Scientist: A tryptophan on a helix stands out in this site, which is otherwise mostly loops and strands. The target is a DUF5675 domain-containing protein, and the binder is a nanobody.

Target: MKLTVERFEYGTDYCIGRLYIDGVYFCYTLEDKVREVIGRPTVMWKVTGETAIPEGTYDLVIDYSPHFKKKLPHILDVPGFEGVRLHSGNSPKDTEGCILVGQTWSGNNFIGNSRLVFDSLFQRLSEALEPHQIQVKDSSP

Starting design: DVQLQESGGGLVQAGGSLRLSCAASGSPLSTYLVGWWRQAPGKEREFVARITPRGSIGLADSVKGRFTISIDSAENTLALQMNRLKPEDTAVYYCFARGPDDYWGQGTQVTVSS

The predicted pose of the binder on its target:
């Protein structure tokens, strides 16, 4: 199953995107601030716990998170990041480089109805055949 | 680090045009997320336009179809072309670049008279 996060709003402490499942719109996403600088390694621009992951295509699996003490989608092999997951949450305070999912967005650093949307996403990933991938990119105009 | 300086602000009648420029020194603007924000008196700073490092352009709904953002890599400048200006566009306009830190210019005043 292929997920695509298309980032479109670059806020001062957050980034909003749209999540597509196999090319079909599913929900909004929320990430930390985008700090990526082209041509520089991650260590030169990352601020720990406050930075969105670099753009790219990553393998996605469901495995156990010791931090959350449950199974979650895990974004693998992100340069300079460890333990990057998709999970529920509403604001930048709820993520440390992870990708949050939500049904609604009103133009700020908050996404709503996150738990129900995440449970639906998790069910789809659990029922679909591996391998899964997630692409993170800028939205096209 | 990047140092930014805006120019091109001024007084213009409604329906007119202005072109803002932001000169950068220290690093190539094209490697950063860059853009323009504005602040009217008594209001919070609001987003106007941006270009991502990979060239994706975004504009606020209030300026779509009237404003155009571009980079001149040879001169290392960011431009904002503002057409069909309205009194509501009156604000101080700030250039910004984003990497590990946020870098801001000093601002340039745009005043649109009716």

Colleague: The structures and shifts in binding here are all predictions, with no measurement behind them. Numbering runs sequentially along each chain, without an antibody scheme. That tryptophan, target W45, meets the binder's CDR3 loop, while CDR1 and CDR2 lie against target Y10 and I38.

Scientist: What does the candidate T31W/R54M do in CDR1 and CDR2?

Colleague: Predicted affinity falls sharply. Binder T31 rests on target I38, their backbones hydrogen bonded, and binder R54 forms salt bridges with target E36 and E55. The candidate has no reliable placement on the target. Methionine cannot keep those bridges, and tryptophan may be too bulky, but either change could be responsible.

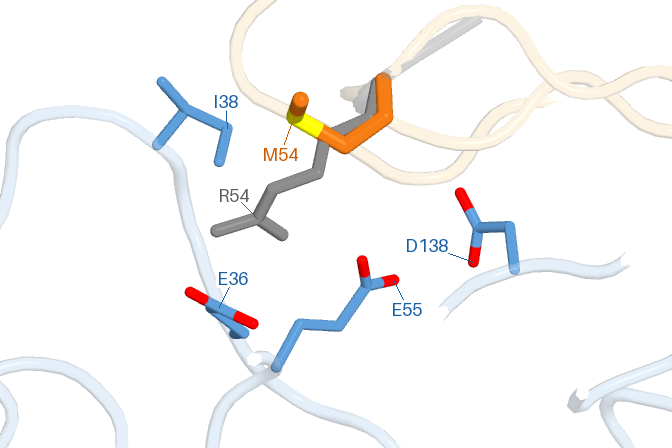
R54M, overlaid on the earlier pose, with the old side chain gray, the new one orange, and target E36, I38, E55 and D138 blue. The close-ups each come from a single predicted structure, whose polar contacts are dashed; some don't hold up in repeat predictions, and the text doesn't count them.

Scientist: And R98M, in CDR3?

Colleague: It is predicted to be deleterious. Binder R98 lies against target K33, despite their like charges, and hydrogen bonds to the backbone of target G11. Methionine only grazes this patch, and binder W37 loses contact with target T12. Relieving the repulsion apparently does not repay the lost contacts.

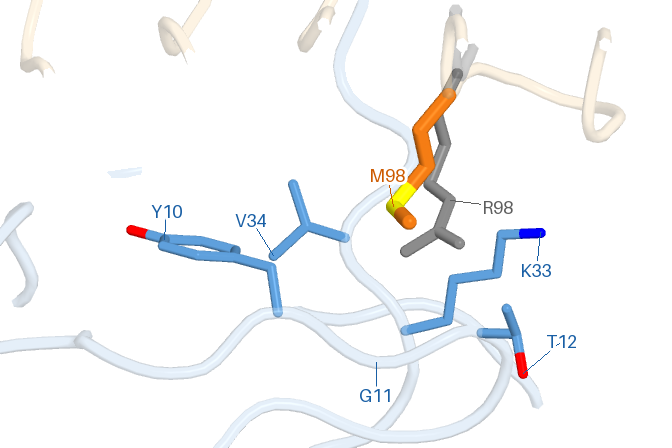
R98M beside target Y10, G11, T12, K33 and V34.

Scientist: How does P53Y in CDR2 fare?

Colleague: Predicted affinity drops steeply. Binder P53 nestles against target I38, and with tyrosine no dependable complex emerges. The large ring may not fit, or the loop may need proline's rigidity.

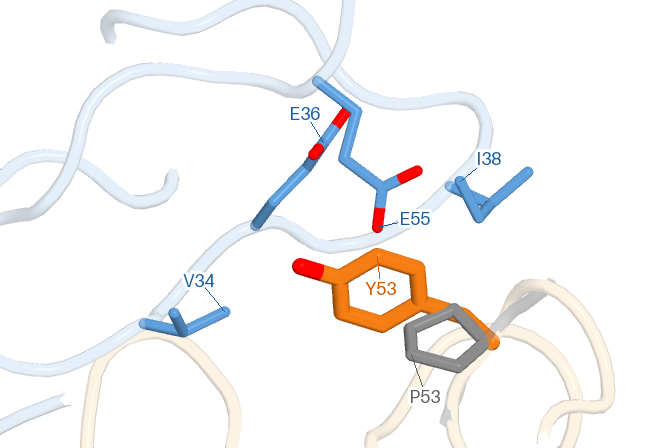
P53Y, overlaid on the earlier pose, near target V34, E36, I38 and E55.

Scientist: Back in CDR3, what about R98N?

Colleague: Predicted affinity falls. Asparagine keeps arginine's contact with target K33 but lacks the hydrogen bond to target G11. It may be too short to reach a backbone partner.

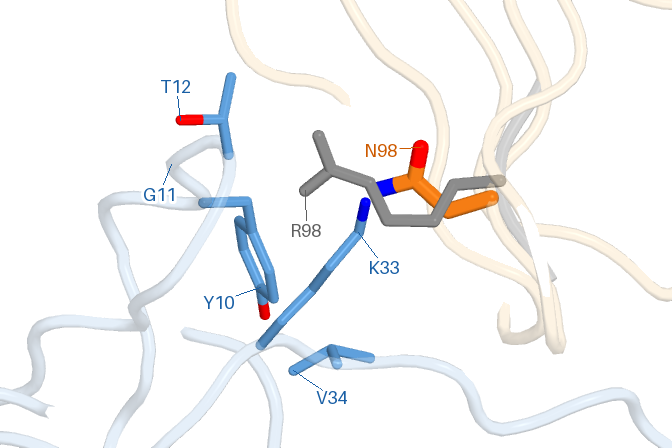
R98N with target G11, K33 and their neighbours.

Scientist: What happens with L33V/D102G, in CDR1 and CDR3?

Colleague: The pair is predicted to be strongly deleterious. Binder L33 leans on target Y10, and binder D102 forms a salt bridge with target K33. The new contacts are uncertain, but valine has less reach and glycine has no side chain to pair with lysine. Either loss could matter.

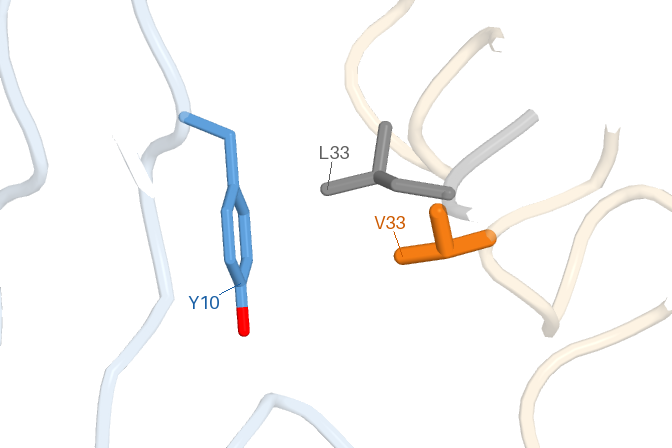
L33V next to target Y10.

Scientist: And P53S/R98A, in CDR2 and CDR3?

Colleague: Predicted affinity falls a long way, and the binder's position becomes unclear. Serine probably offers target I38 less nonpolar surface than proline does, while alanine cannot supply arginine's hydrogen bond to target G11. Their separate costs are unknown.

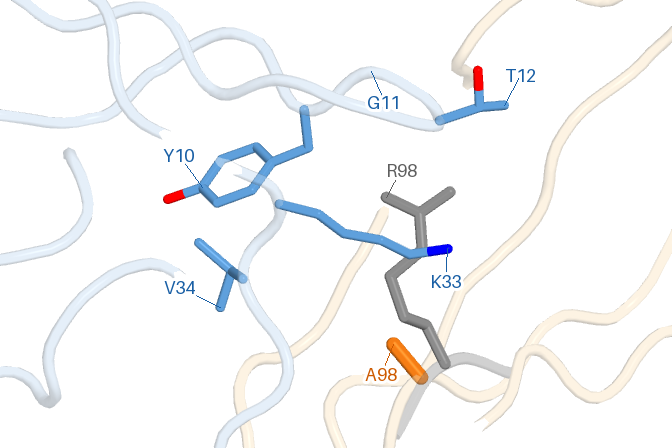
R98A among target Y10, G11, T12, K33 and V34.

Scientist: What comes of S27L/G99S, in CDR1 and CDR3?

Colleague: A large fall in predicted affinity, with no trustworthy bound arrangement. Binder S27 only brushes target R40, as binder G99 does target R35 and V37, so the contacts do not explain it. The loop might need a backbone shape that glycine adopts easily.

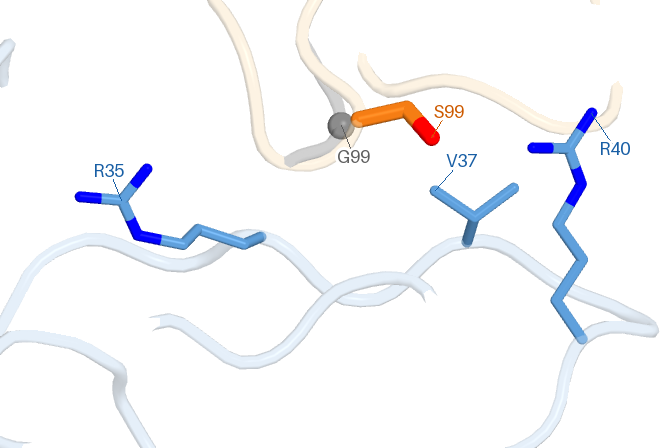
G99S, overlaid on the earlier pose, near target R35, V37 and R40.

Scientist: In the same loops, what about Y32D/G99V?

Colleague: That is predicted to be highly deleterious. Binder Y32 covers target V37, and aspartate would put a charge beside that nonpolar side chain. Branched valine could also strain CDR3. Both are inferences, since the candidate cannot be placed with confidence.

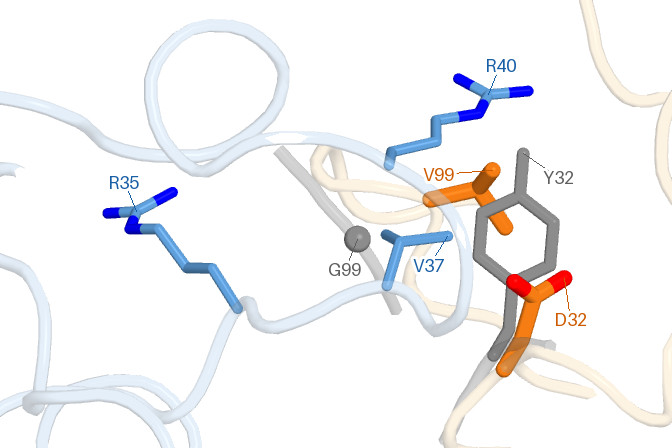
Y32D/G99V, overlaid on the earlier pose, near target R35, V37 and R40.

Scientist: How does P100I do in CDR3?

Colleague: Predicted affinity rises, and this candidate replaces the start as the best design so far. Like proline, binder I100 touches target W45 and hydrogen bonds through its backbone to target R35. It also reaches target V47, so broader hydrophobic contact may explain the gain.

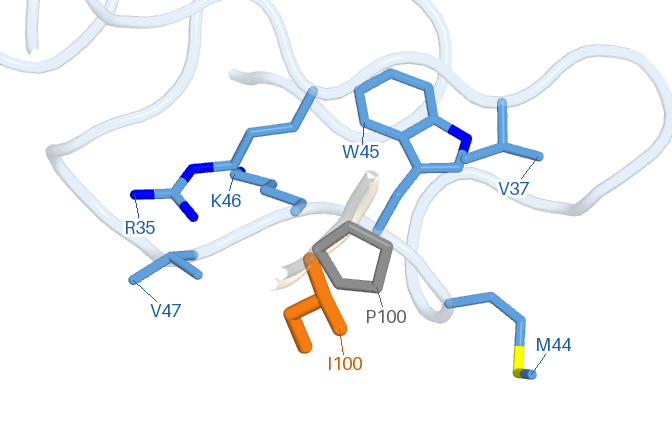
P100I with target R35, V37, M44, W45, K46 and V47.

Scientist: On that design, what does D102N do in CDR3?

Colleague: Predicted affinity plunges, and no convincing complex remains. Asparagine is about aspartate's size but neutral, so it cannot keep the salt bridge to target K33. The negative charge seems important in this design, perhaps because binder R98 also sits near that lysine.

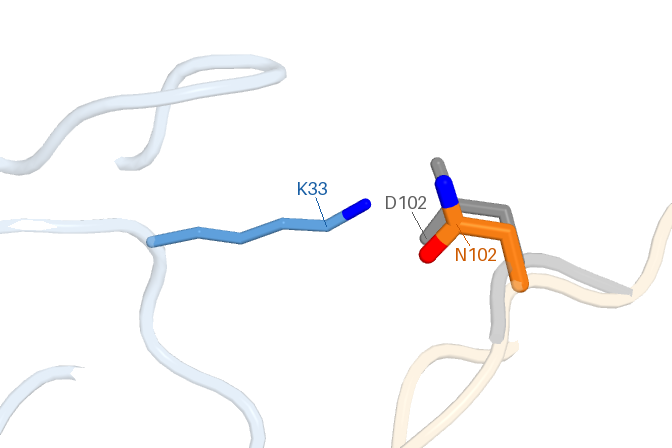
D102N, overlaid on the earlier pose, beside target K33.

Scientist: And T31G/R98Q, in CDR1 and CDR3?

Colleague: The pair is predicted to be beneficial and joins P100I in the best design so far. Binder G31 gives up threonine's packing on target I38 but keeps the backbone hydrogen bond. Binder Q98 lies against target K33 without charge repulsion, and bonds to the target backbone at V34 instead of G11. Glutamine may combine the polarity methionine lacks with the reach asparagine lacks, though its effect is not isolated.

Elsewhere, binder L33 and P53 gain contact with target V34, and the backbone of binder G99 bonds to target R35. Binder Y32 loses a hydrogen bond to target R40, and binder I100 leaves target V47.

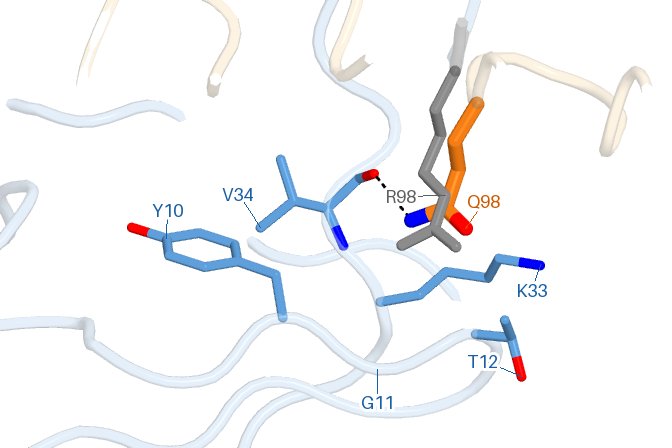
R98Q beside target Y10, G11, T12, K33 and V34.

Scientist: What about S27D/I100P, which alters CDR1 and restores the CDR3 proline?

Colleague: It is predicted to be neutral, so neither change is kept. Binder D27 turns serine's hydrogen bond with target R40 into a salt bridge. Proline matches isoleucine's contacts with target R35, M44 and W45, but binder G99 loses its bond to R35. The effects may cancel, or both may be small.

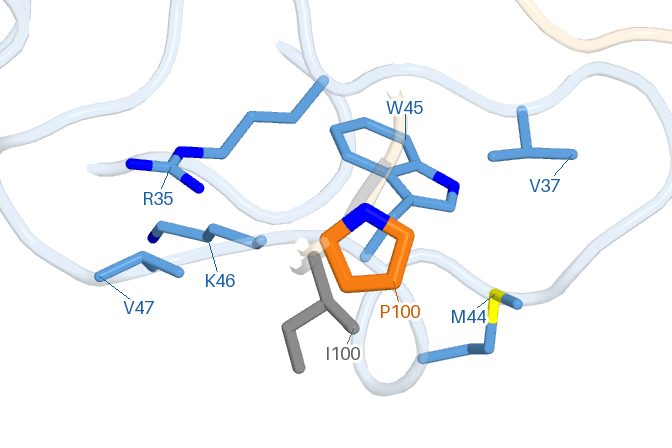
I100P with target R35, M44, W45 and their neighbours.

Scientist: How does S56R/G99D fare, in CDR2 and CDR3?

Colleague: Predicted affinity falls heavily. Binder R56 keeps serine's contact with target D138 and bonds to the backbone of target S140 and P141. Binder D99 retains the backbone bond to target R35, adding a salt bridge to R40 and contact with W45. Meanwhile, binder T52 loses its hold on target D138. These contacts do not explain so large a fall; loop strain or the cost of burying charges might.

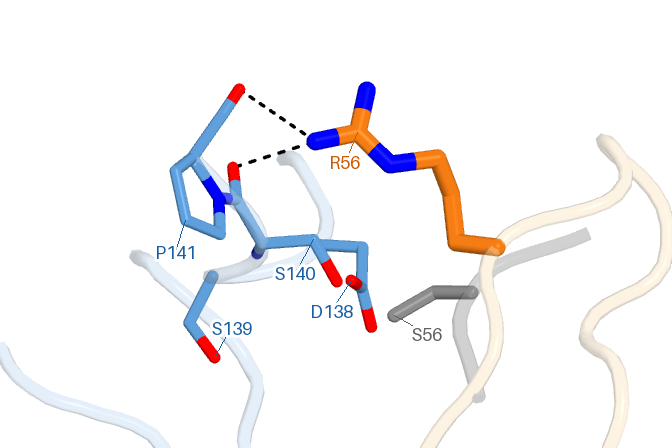
S56R beside target D138, S139, S140 and P141.

Scientist: And Y32F/D102N, in CDR1 and CDR3?

Colleague: Predicted affinity rises, and both changes enter the best design so far. Phenylalanine covers target V37 as tyrosine does. Binder N102 trades the salt bridge for hydrogen bonds to target K33 and the backbone of target T12. The backbone of binder P28 bonds to target R40. Target D138 releases binder T52, gaining a salt bridge with binder R50 and a hydrogen bond with binder S56.

D102N alone is predicted to be very deleterious while binder R98 is present, so perhaps neutral Q98 makes the acid dispensable. Binder positions 31 and 32 also differ, however, which leaves the cause open.

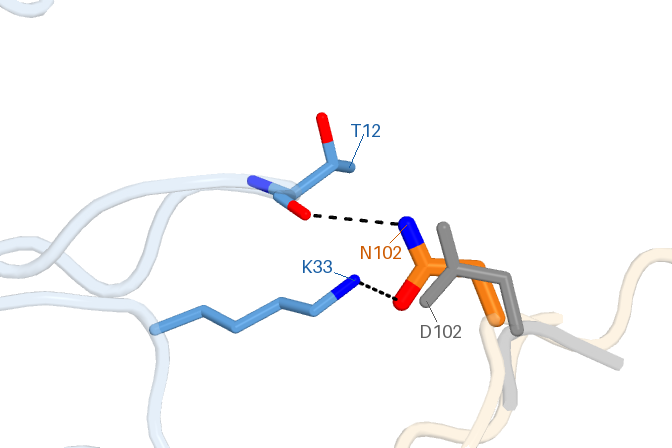
D102N with target T12 and K33.

Scientist: What does F96Y/Q98F do within CDR3?

Colleague: It is predicted to be deleterious. Binder F96 rests on target T12, whereas tyrosine finds no lasting contact. Binder F98 meets T12 but gives up glutamine's contact with target K33 and its bond to target V34. Binder I100 regains target V47, yet binder W37 loses T12 and binder G99 loses its bond to target R35. This fits a preference for a long polar side chain at 98, although F96Y may share the blame.

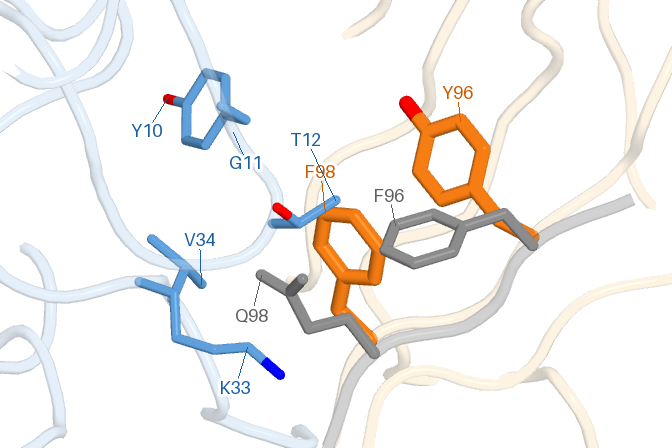
F96Y/Q98F among target Y10, G11, T12, K33 and V34.

Scientist: And F32M/T52L, in CDR1 and CDR2?

Colleague: Predicted affinity is essentially unchanged, and the best design so far stays. Methionine takes over phenylalanine's contact with target V37. Leucine keeps threonine's contact with target Y10 and adds target D138, which loses its salt bridge to binder R50 and its packing with binder S56. It looks like an even trade.

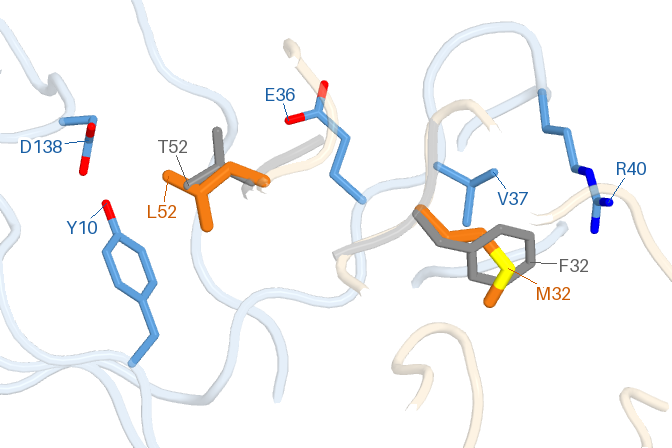
F32M/T52L with target Y10, E36, V37, R40 and D138.

Scientist: Which design is best overall?

Colleague: The one carrying T31G/Y32F/R98Q/P100I/D102N. Its predicted affinity is far above the start's, and its interface is modelled with confidence.

Final design: DVQLQESGGGLVQAGGSLRLSCAASGSPLSGFLVGWWRQAPGKEREFVARITPRGSIGLADSVKGRFTISIDSAENTLALQMNRLKPEDTAVYYCFAQGIDNYWGQGTQVTVSS

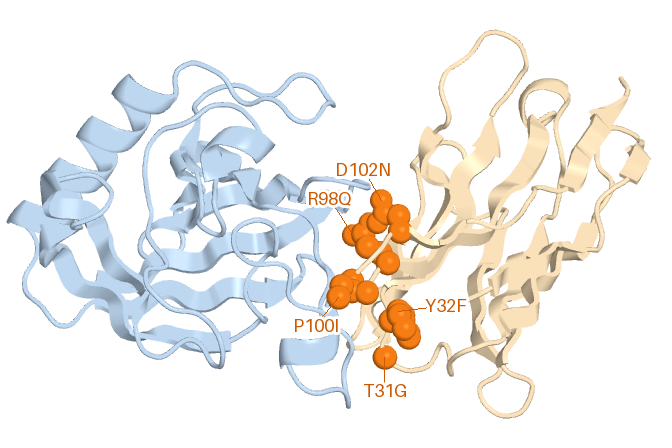
The whole final complex, with the target pale blue, the binder pale orange and side chains that differ from the start as orange spheres.

Scientist: So what does this target want from a binder?

Colleague: The predictions favor hydrogen bonds along the target's loops, flanked by nonpolar contact. The binder's backbone meets target I38 through position 31, and target R35 through 99 and 100. Hydrophobic side chains suit binder 32 against target V37, binder 33 against Y10 and V34, and binder 100 against M44 and W45. Around target K33, the favored design pairs glutamine at 98 with asparagine at 102, both reaching target backbone. Binder R50 and R54 complement the acidic target D138 and E36.

The predictions argue against a short or nonpolar side chain at binder 98, and against removing the acid at 102 while R98 remains. They also favor keeping binder P53 and G99, although that glycine is only ever replaced alongside another change. Extra salt bridges to target R40 bring no predicted gain in the candidates that carry them.